# Fitting a Nanobody to the Strands and Loops of ApaG

A binding site built from β-strands and loops poses a mixed chemical problem: a partner must cover nonpolar side chains while satisfying the backbone groups and charges among them. Protein ApaG, from Gammaproteobacteria, presents such a site to the nanobody considered here. All structures and binding effects described are computed predictions, not measurements.

Target sequence: MNQVNKVDITVETQYLKNQIPGKDKYAFAYKISIHNNGQQSVQLLNRYWLITDGNGEKTEVQGAGVIGEQPHIQIGDSFQYTSGAVLDTPVGTMQGYYEMQREDGERFQAEINVFSLAVPNAVN

Starting nanobody: QLQLVESGGGLVQAGGSLRLSCTASGSTIQMGWFRQGPGKEREFVAYIYGFQGYTYYADSVKGRFTISRDNAKNTLYLQMNSLKSEDTAVYYCAAYDSPSDDVTVWGKGTRVTVSS

Backbone model:
């Protein structure tokens, strides 16, 4: 059975050493790849992130689009972008979703499974 | 209080080149360029994240424009080649808040006029 709202999201992360001032700030990049395996074109309307640092402190982020765009993703196409997060700890996690709209106007959430942000060798 | 100041705009012939600069008053790793043409909404042009330069471009400028940065000078650049009359706009430097991915600081803009 074909999934009407099948959107595959993959994430690659990287620690960005020495790219912000301060000893207790840790910059990370995350590259998001969004592939539309569904049966309609979709538009990314909104994003939501839950960010948890190494002390367990949580930050919620919600806003329109990504990087200044609300991309349309045709059937079988992908959209990729790289953004990032600055944590107060050398490890943390991110999870969330994008709110998508199908060409027929119906909205759905494309879930982003939890992923880690970590400075290499942060665990002894 | 991050401040952004653009420069380098001007009048240029179609097919020509121009380089825009944006000086930031402080360090920021997530920046971009937007533009607003006559009677149009402000639109995305180019984006850069990190010192390694993860970039993304609007389809209308791919292959013609290059975003770059000089981290020591807190300066963002937009190299615009093969300019077309459609590129006529006020160009705005933008700084994003990470992790929100929202533009939180805008420059005042610099005008680019492409004549044929």
């Amino acid at each position: 059975m074909n999934q009407v709202n099948k959107v595959d999201i993959t994430v690659e992360t990287q620690y960005l050493k020495n790219q912000i001032p301060g000893k207790d700030k840790y910059a990370f990049a995350y590259k998001i790849s969004i592939h539309n395996n569904g049966q309609q074109s979709v538009q990314l309307l909104n994003r939501y992130w839950l960010i948890t640092d190494g002390n367990g402190e949580k930050t919620e982020v919600q806003g329109a689009g990504v990087i200044g765009e609300q991309p349309h993703i045709q059937i079988g196409d992908s959209f990729q972008y790289t953004s990032g997060a600055v944590l107060d700890t050398p490890v943390g996690t991110m999870q969330g979703y994008y709110e998508m709209q199908r060409e027929d106007g119906e909205r759905f959430q494309a879930e982003i499974n939890v992923f880690s942000l970590a400075v290499p060798n942060a665990v002894n | 209080q991050l401040q952004l100041v653009e420069s380098g705009g001007g009048l240029v012939q179609a097919g020509g080149s121009l380089r825009l600069s944006c000086t930031a008053s402080g360090s920021t790793i997530q920046m971009g360029w937007f533009r607003q043409g006559p009677g149009k909404e402000r639109e995305f042009v180019a984006y850069i994240y990190g010192f390694q330069g993860y970039t993304y471009y609007a389809d209308s400028v791919k292959g013609r424009f290059t975003i770059s940065r000089d981290n020591a000078k807190n300066t963002l650049y937009l190299q615009m080649n093969s300019l077309k009359s459609e590129d006529t706009a006020v160009y705005y430097c933008a700084a994003y808040d990470s992790p929100s991915d929202d533009v939180t600081v805008w420059g005042k803009g610099t005008r680019v006029t492409v004549s044929s």

Numbering runs sequentially along each chain, not by an antibody scheme. Each design is made from the parent sequence, meaning the best one so far, and all mutations are in the binder.

## 1. Ile29Leu

Binder Ile29 rests against Ile20 in a target loop. Provided Ile29Leu is present, the binder's hold is predicted to tighten. Leu29 reaches target Gln19 as well as Ile20, and binder Gln52 gains a hydrogen bond to Gln19, although Ser98 loses one to target Gly84. Leucine's different branching may suit the loop better. This becomes the parent sequence.

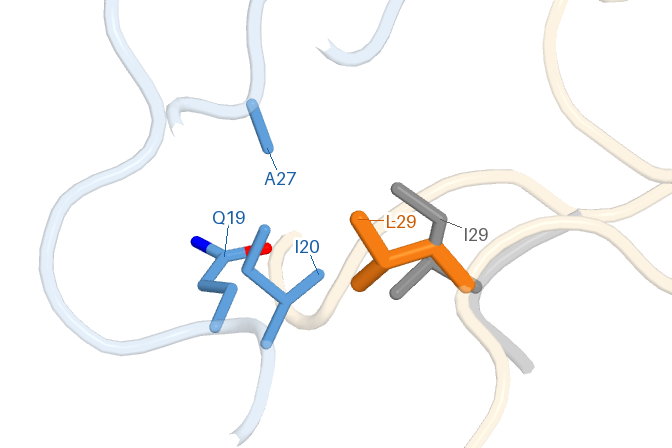
Ile29Leu, with the old side chain gray, the new one orange, and target Gln19, Ile20 and Ala27 blue. In every panel, a dashed line is a polar contact in that particular model; the text goes by what most predictions agree on, which may be fewer bonds.

## 2. Tyr49Asn/Gln52Val

Tyr49 lies against target Leu16, Phe28, Ala29, Ser83 and Gly84 and hydrogen-bonds to the Phe28 backbone, while Gln52 bonds to target Gln19. Next to the parent sequence, this variant is predicted to bind far worse. No reliable bound structure emerges. Losing the broad ring, the amide's bond or both could be responsible.

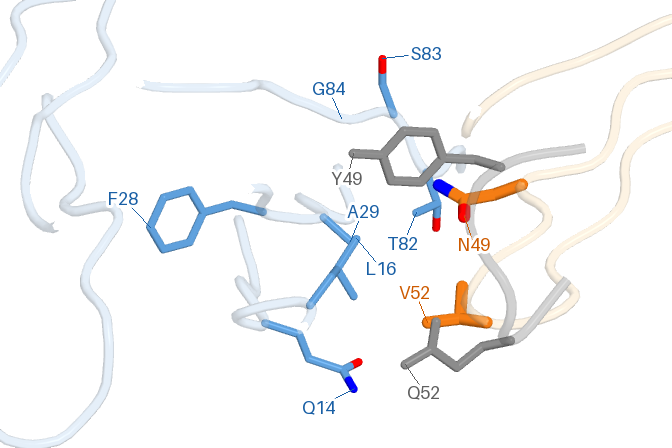
Tyr49Asn/Gln52Val near target Leu16, Phe28 and Ala29.

## 3. Ser100Tyr

Ser100 only grazes target Arg47 and Val61. The binder bearing Ser100Tyr is expected to stick far less well than the parent sequence. Its placement is uncertain, but there may be too little room here for an aromatic ring.

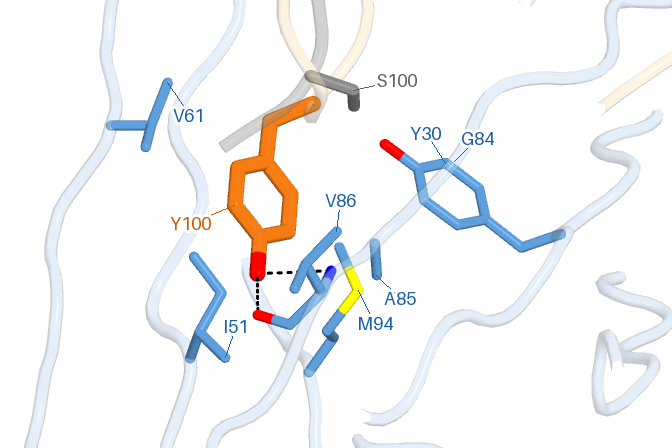
Ser100Tyr near target Tyr30, Ile51 and Val61.

## 4. Tyr54Asp/Tyr96Glu

Tyr54 hydrogen-bonds to target Gln14 and touches Thr82, while Tyr96 bonds to the backbone of target Ile67. The variant's predicted engagement fades sharply, leaving no dependable model of the complex. Carboxylates are costly to strip of water and may be poor substitutes for these rings, though neither mutation is isolated.

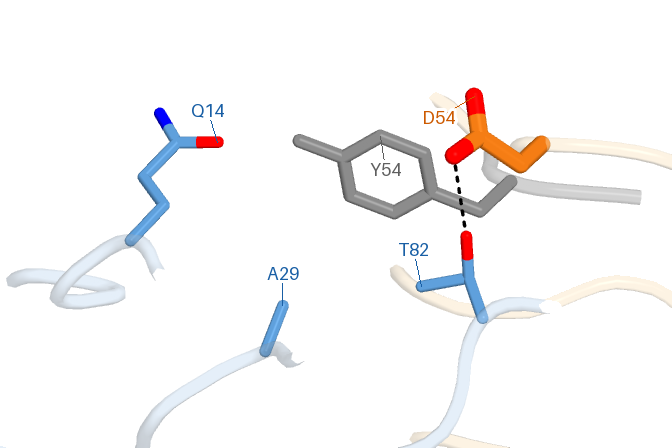
Tyr54Asp near target Gln14, Ala29 and Thr82.

## 5. Tyr54Phe/Ser98Leu

Tyr54 meets target Gln14 and Thr82, while Ser98 touches target Val86 and hydrogen-bonds to its backbone. The pair is a predicted winner for binding. Phe54 lies against target Ala29 and Thr82, and Leu98 against target Gly84. Nonpolar contact with the strands plausibly outweighs the lost hydrogen bonds, but the credit cannot be divided. Both mutations join the parent sequence.

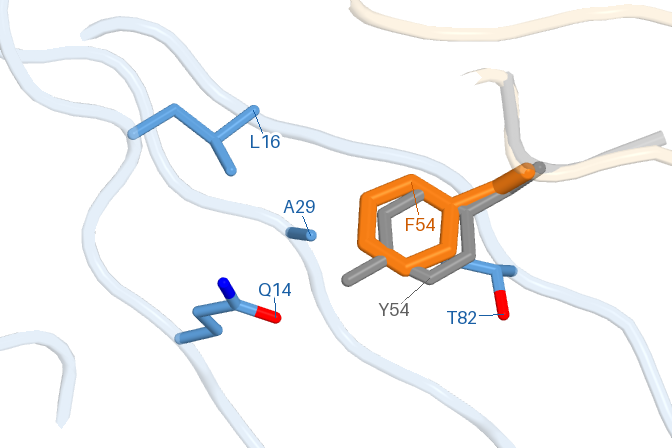
Tyr54Phe near target Gln14, Ala29 and Thr82.

## 6. Leu29Trp/Tyr49Asn

Leu29 contacts target Gln19 and Ile20, and Tyr49 spans the target patch around Phe28 and Gly84. The computed verdict on binding is strongly unfavorable, and the binder cannot be placed with confidence. Tryptophan may crowd the loop, asparagine may leave the patch uncovered, or both.

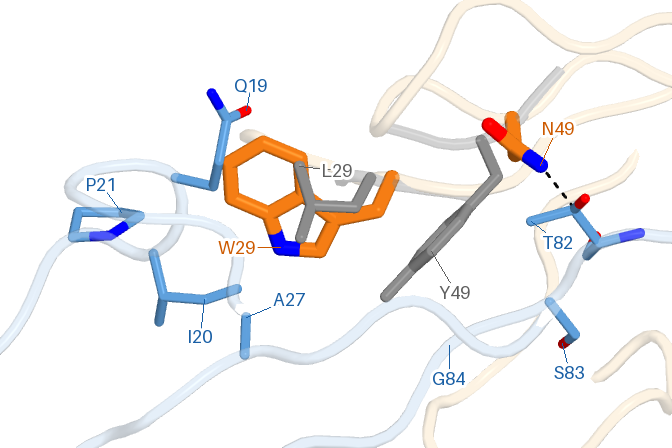
Leu29Trp/Tyr49Asn near target Gln19, Ile20, Ser83 and Gly84.

## 7. Gln52Thr

Gln52 hydrogen-bonds to target Gln19. With Gln52Thr present, the binder's hold is predicted to loosen. Thr52 merely brushes Gln19, probably because its hydroxyl sits too near its own backbone to replace the amide.

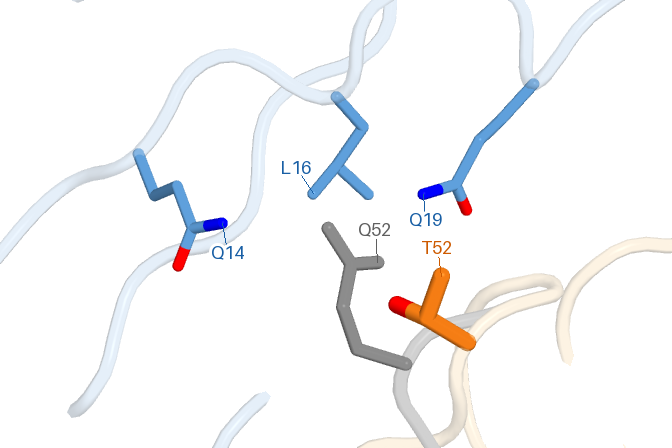
Gln52Thr near target Gln14, Leu16 and Gln19.

## 8. Tyr49Arg/Phe54Tyr

Tyr49 covers the patch around target Phe28, and Phe54 touches target Ala29 and Thr82. Compared with the parent sequence, the variant's modelled binding is far worse, with no trustworthy geometry. Earlier parent sequences accommodate Tyr54, so suspicion falls on placing a charged arginine against an uncharged patch, although that mutation is not tested alone.

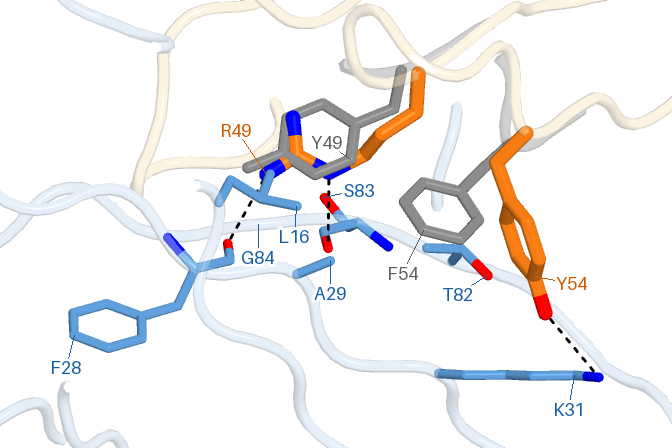
Tyr49Arg/Phe54Tyr near target Phe28, Ala29, Lys31 and Thr82.

## 9. Leu98Thr

Leu98 sits against target Gly84. The binder bearing Leu98Thr is expected to stick about as well as the parent sequence. Thr98 contacts target Gly84, Ala85 and Val86, while binder Pro99 exchanges target Val61 for Ala85. Wider contact may offset the smaller nonpolar surface. The parent sequence keeps Leu98.

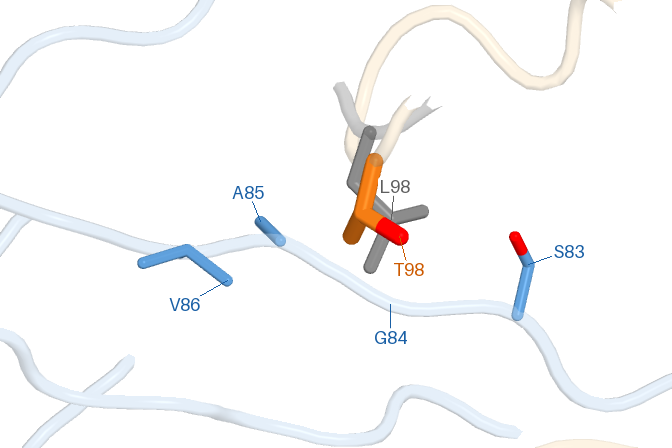
Leu98Thr near target Gly84, Ala85 and Val86.

## 10. Phe51His

Phe51 leans on target Gln19 and hydrogen-bonds to it through the binder backbone. The variant's predicted engagement remains roughly steady. His51 preserves both interactions, presumably because either ring can meet glutamine and the backbone bond needs no particular side chain. Phe51 is retained.

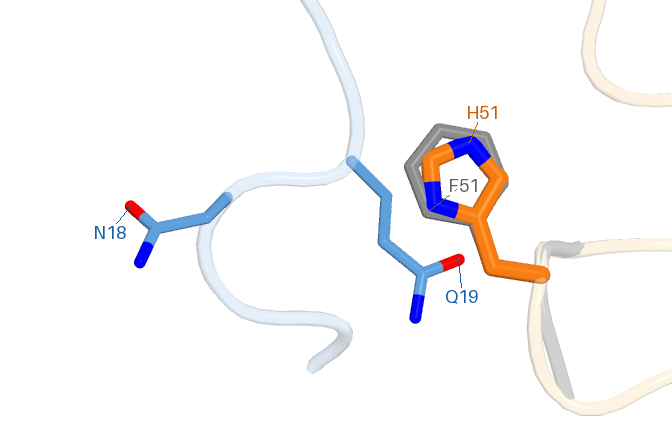
Phe51His near target Asn18 and Gln19.

## 11. Tyr49Phe/Tyr96Gly

Tyr49 and Tyr96 touch target Phe28 and Ile67, respectively, and hydrogen-bond to their backbones. This pair is a predicted loser for binding by a wide margin. Phe49 loses Phe28 but keeps its other neighbors, and Gly96 makes no lasting contact.

Elsewhere, binder Leu29 leaves target Gln19, and binder Tyr56 and Ser100 lose hydrogen bonds to target Glu69 and Arg47. New contacts from Asp101 to target Tyr30, Arg47 and Trp49 apparently cannot compensate. Either tyrosine may help seat the whole interface.

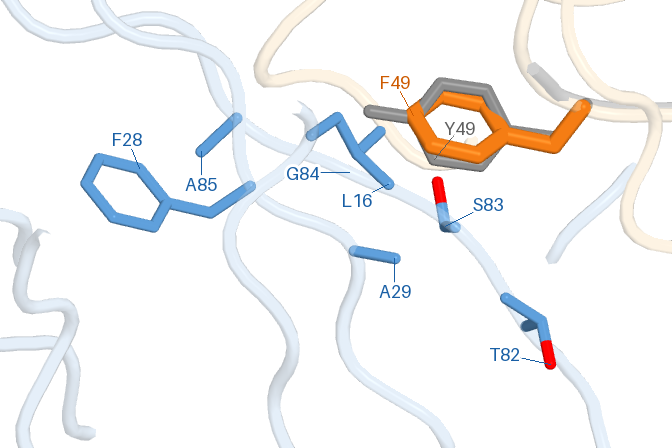
Tyr49Phe near target Leu16, Phe28 and Ala29.

## 12. Gln52Leu

Gln52 offers its amide to target Gln19. For Gln52Leu, the computed effect on binding is unfavorable. Leu52 makes only glancing contact with Gln19, and its inability to hydrogen-bond through the side chain is the likely cost.

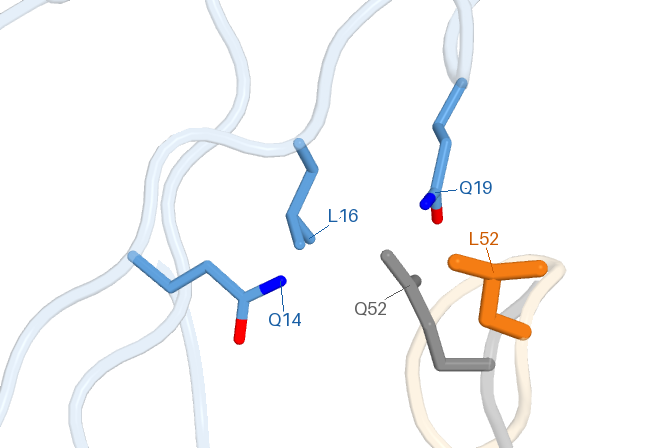
Gln52Leu near target Gln14, Leu16 and Gln19.

## 13. Leu98Phe

Leu98 covers target Gly84. Once Leu98Phe is present, the binder's hold is expected to loosen. Phe98 touches target Gly84, Ala85 and Val86, just as the tolerated threonine does, so these contacts do not explain the decline. The rigid ring may fit awkwardly.

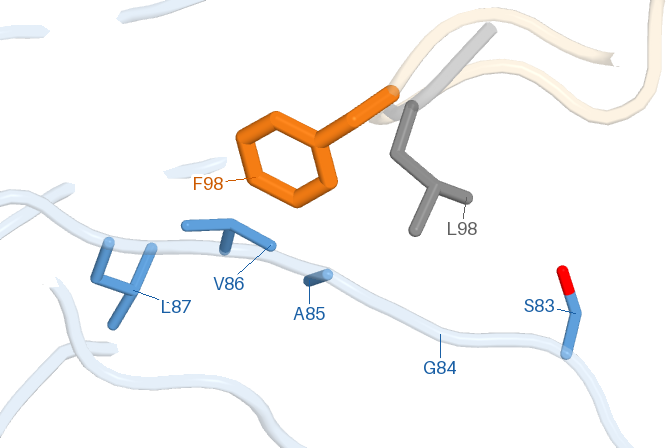
Leu98Phe near target Gly84, Ala85 and Val86.

## 14. Gln52Met

Gln52 links to the target loop through Gln19. Next to the parent sequence, the Gln52Met variant is predicted to bind worse. Met52 scarcely meets Gln19 despite having similar reach, which suggests that length without a polar tip is insufficient.

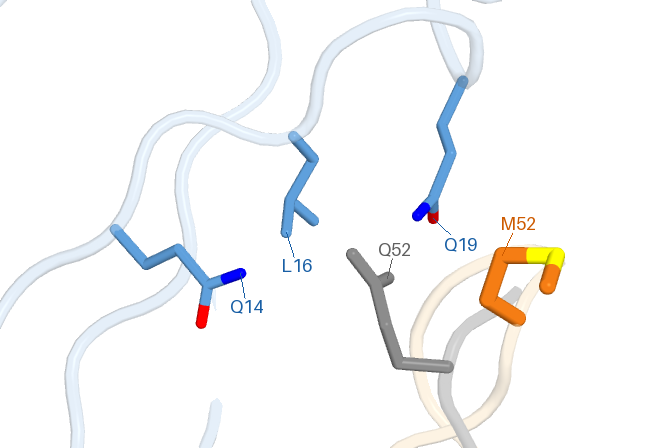
Gln52Met near target Gln14, Leu16 and Gln19.

## 15. Tyr47Phe/Asp102Glu

Binder Tyr47 touches target Ile67 and hydrogen-bonds to the Thr82 backbone, while Asp102 forms a salt bridge with target Arg47. The binder bearing both mutations is predicted to stick far less well.

Phe47 contacts Ile67 and Thr82 without the bond, and Glu102 only skims target Arg47, Gln62 and Gly63. Binder Tyr56 trades its hydrogen bond to target Glu69 for simple packing, and Pro99 gains contact with target Ala85. Even conservative mutations seem able to upset polar geometry, though their separate effects are unknown.

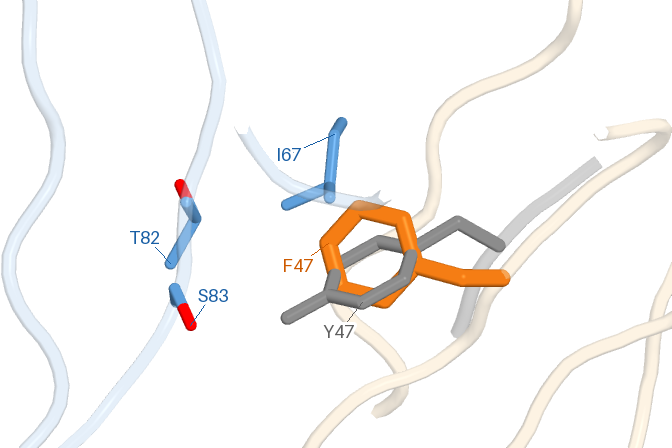
Tyr47Phe near target Ile67, Thr82 and Ser83.

## 16. Pro99Arg

Pro99 nestles against target Ile51 and Val61. The variant's predicted engagement intensifies. Arg99 lies along target Val86 and forms a salt bridge with Asp88. Binder Asp101 gains a salt bridge to target Arg47, while Ser100 loses its backbone bond to that residue. The new charge pairs probably outweigh this loss and any repulsion from nearby target Lys25. The mutation is kept.

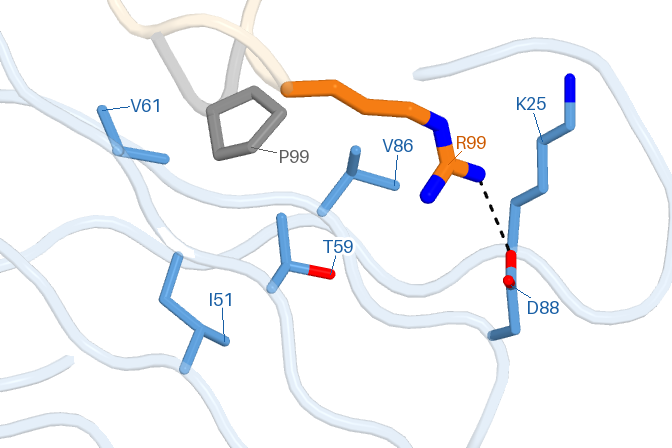
Pro99Arg near target Lys25, Val86 and Asp88.

## What ApaG asks of a binder

The best design overall is Ile29Leu/Tyr54Phe/Ser98Leu/Pro99Arg. Its interface is confidently modelled, and it is predicted to bind far better than the start.

Final sequence: QLQLVESGGGLVQAGGSLRLSCTASGSTLQMGWFRQGPGKEREFVAYIYGFQGFTYYADSVKGRFTISRDNAKNTLYLQMNSLKSEDTAVYYCAAYDLRSDDVTVWGKGTRVTVSS

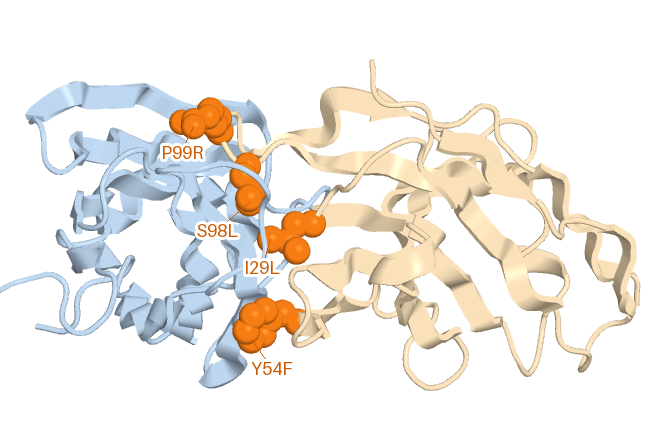
The final complex, with the target pale blue, the binder pale orange and side chains that differ from the start as orange spheres.

The predictions favor binder tyrosines at 47, 49 and 96, which combine ring packing with hydrogen bonds to the target backbone. Every design replacing one fares much worse, although each also carries a second mutation. Beside the target's Gln19 loop, they favor leucine at binder position 29 and glutamine at 52, with either phenylalanine or histidine at 51.

Against the strands, Phe54 and Leu98 are favored as a pair, with threonine about equally suitable at 98. The preferred charges complement the target: binder Arg99 faces target Asp88, and binder Asp101 and Asp102 face target Arg47.

The same predictions argue against aromatic bulk at 98 or 100 and against side chains at 52 that give up its hydrogen bond. More tentatively, they discourage small or charged replacements for the interface tyrosines and a longer acid at 102.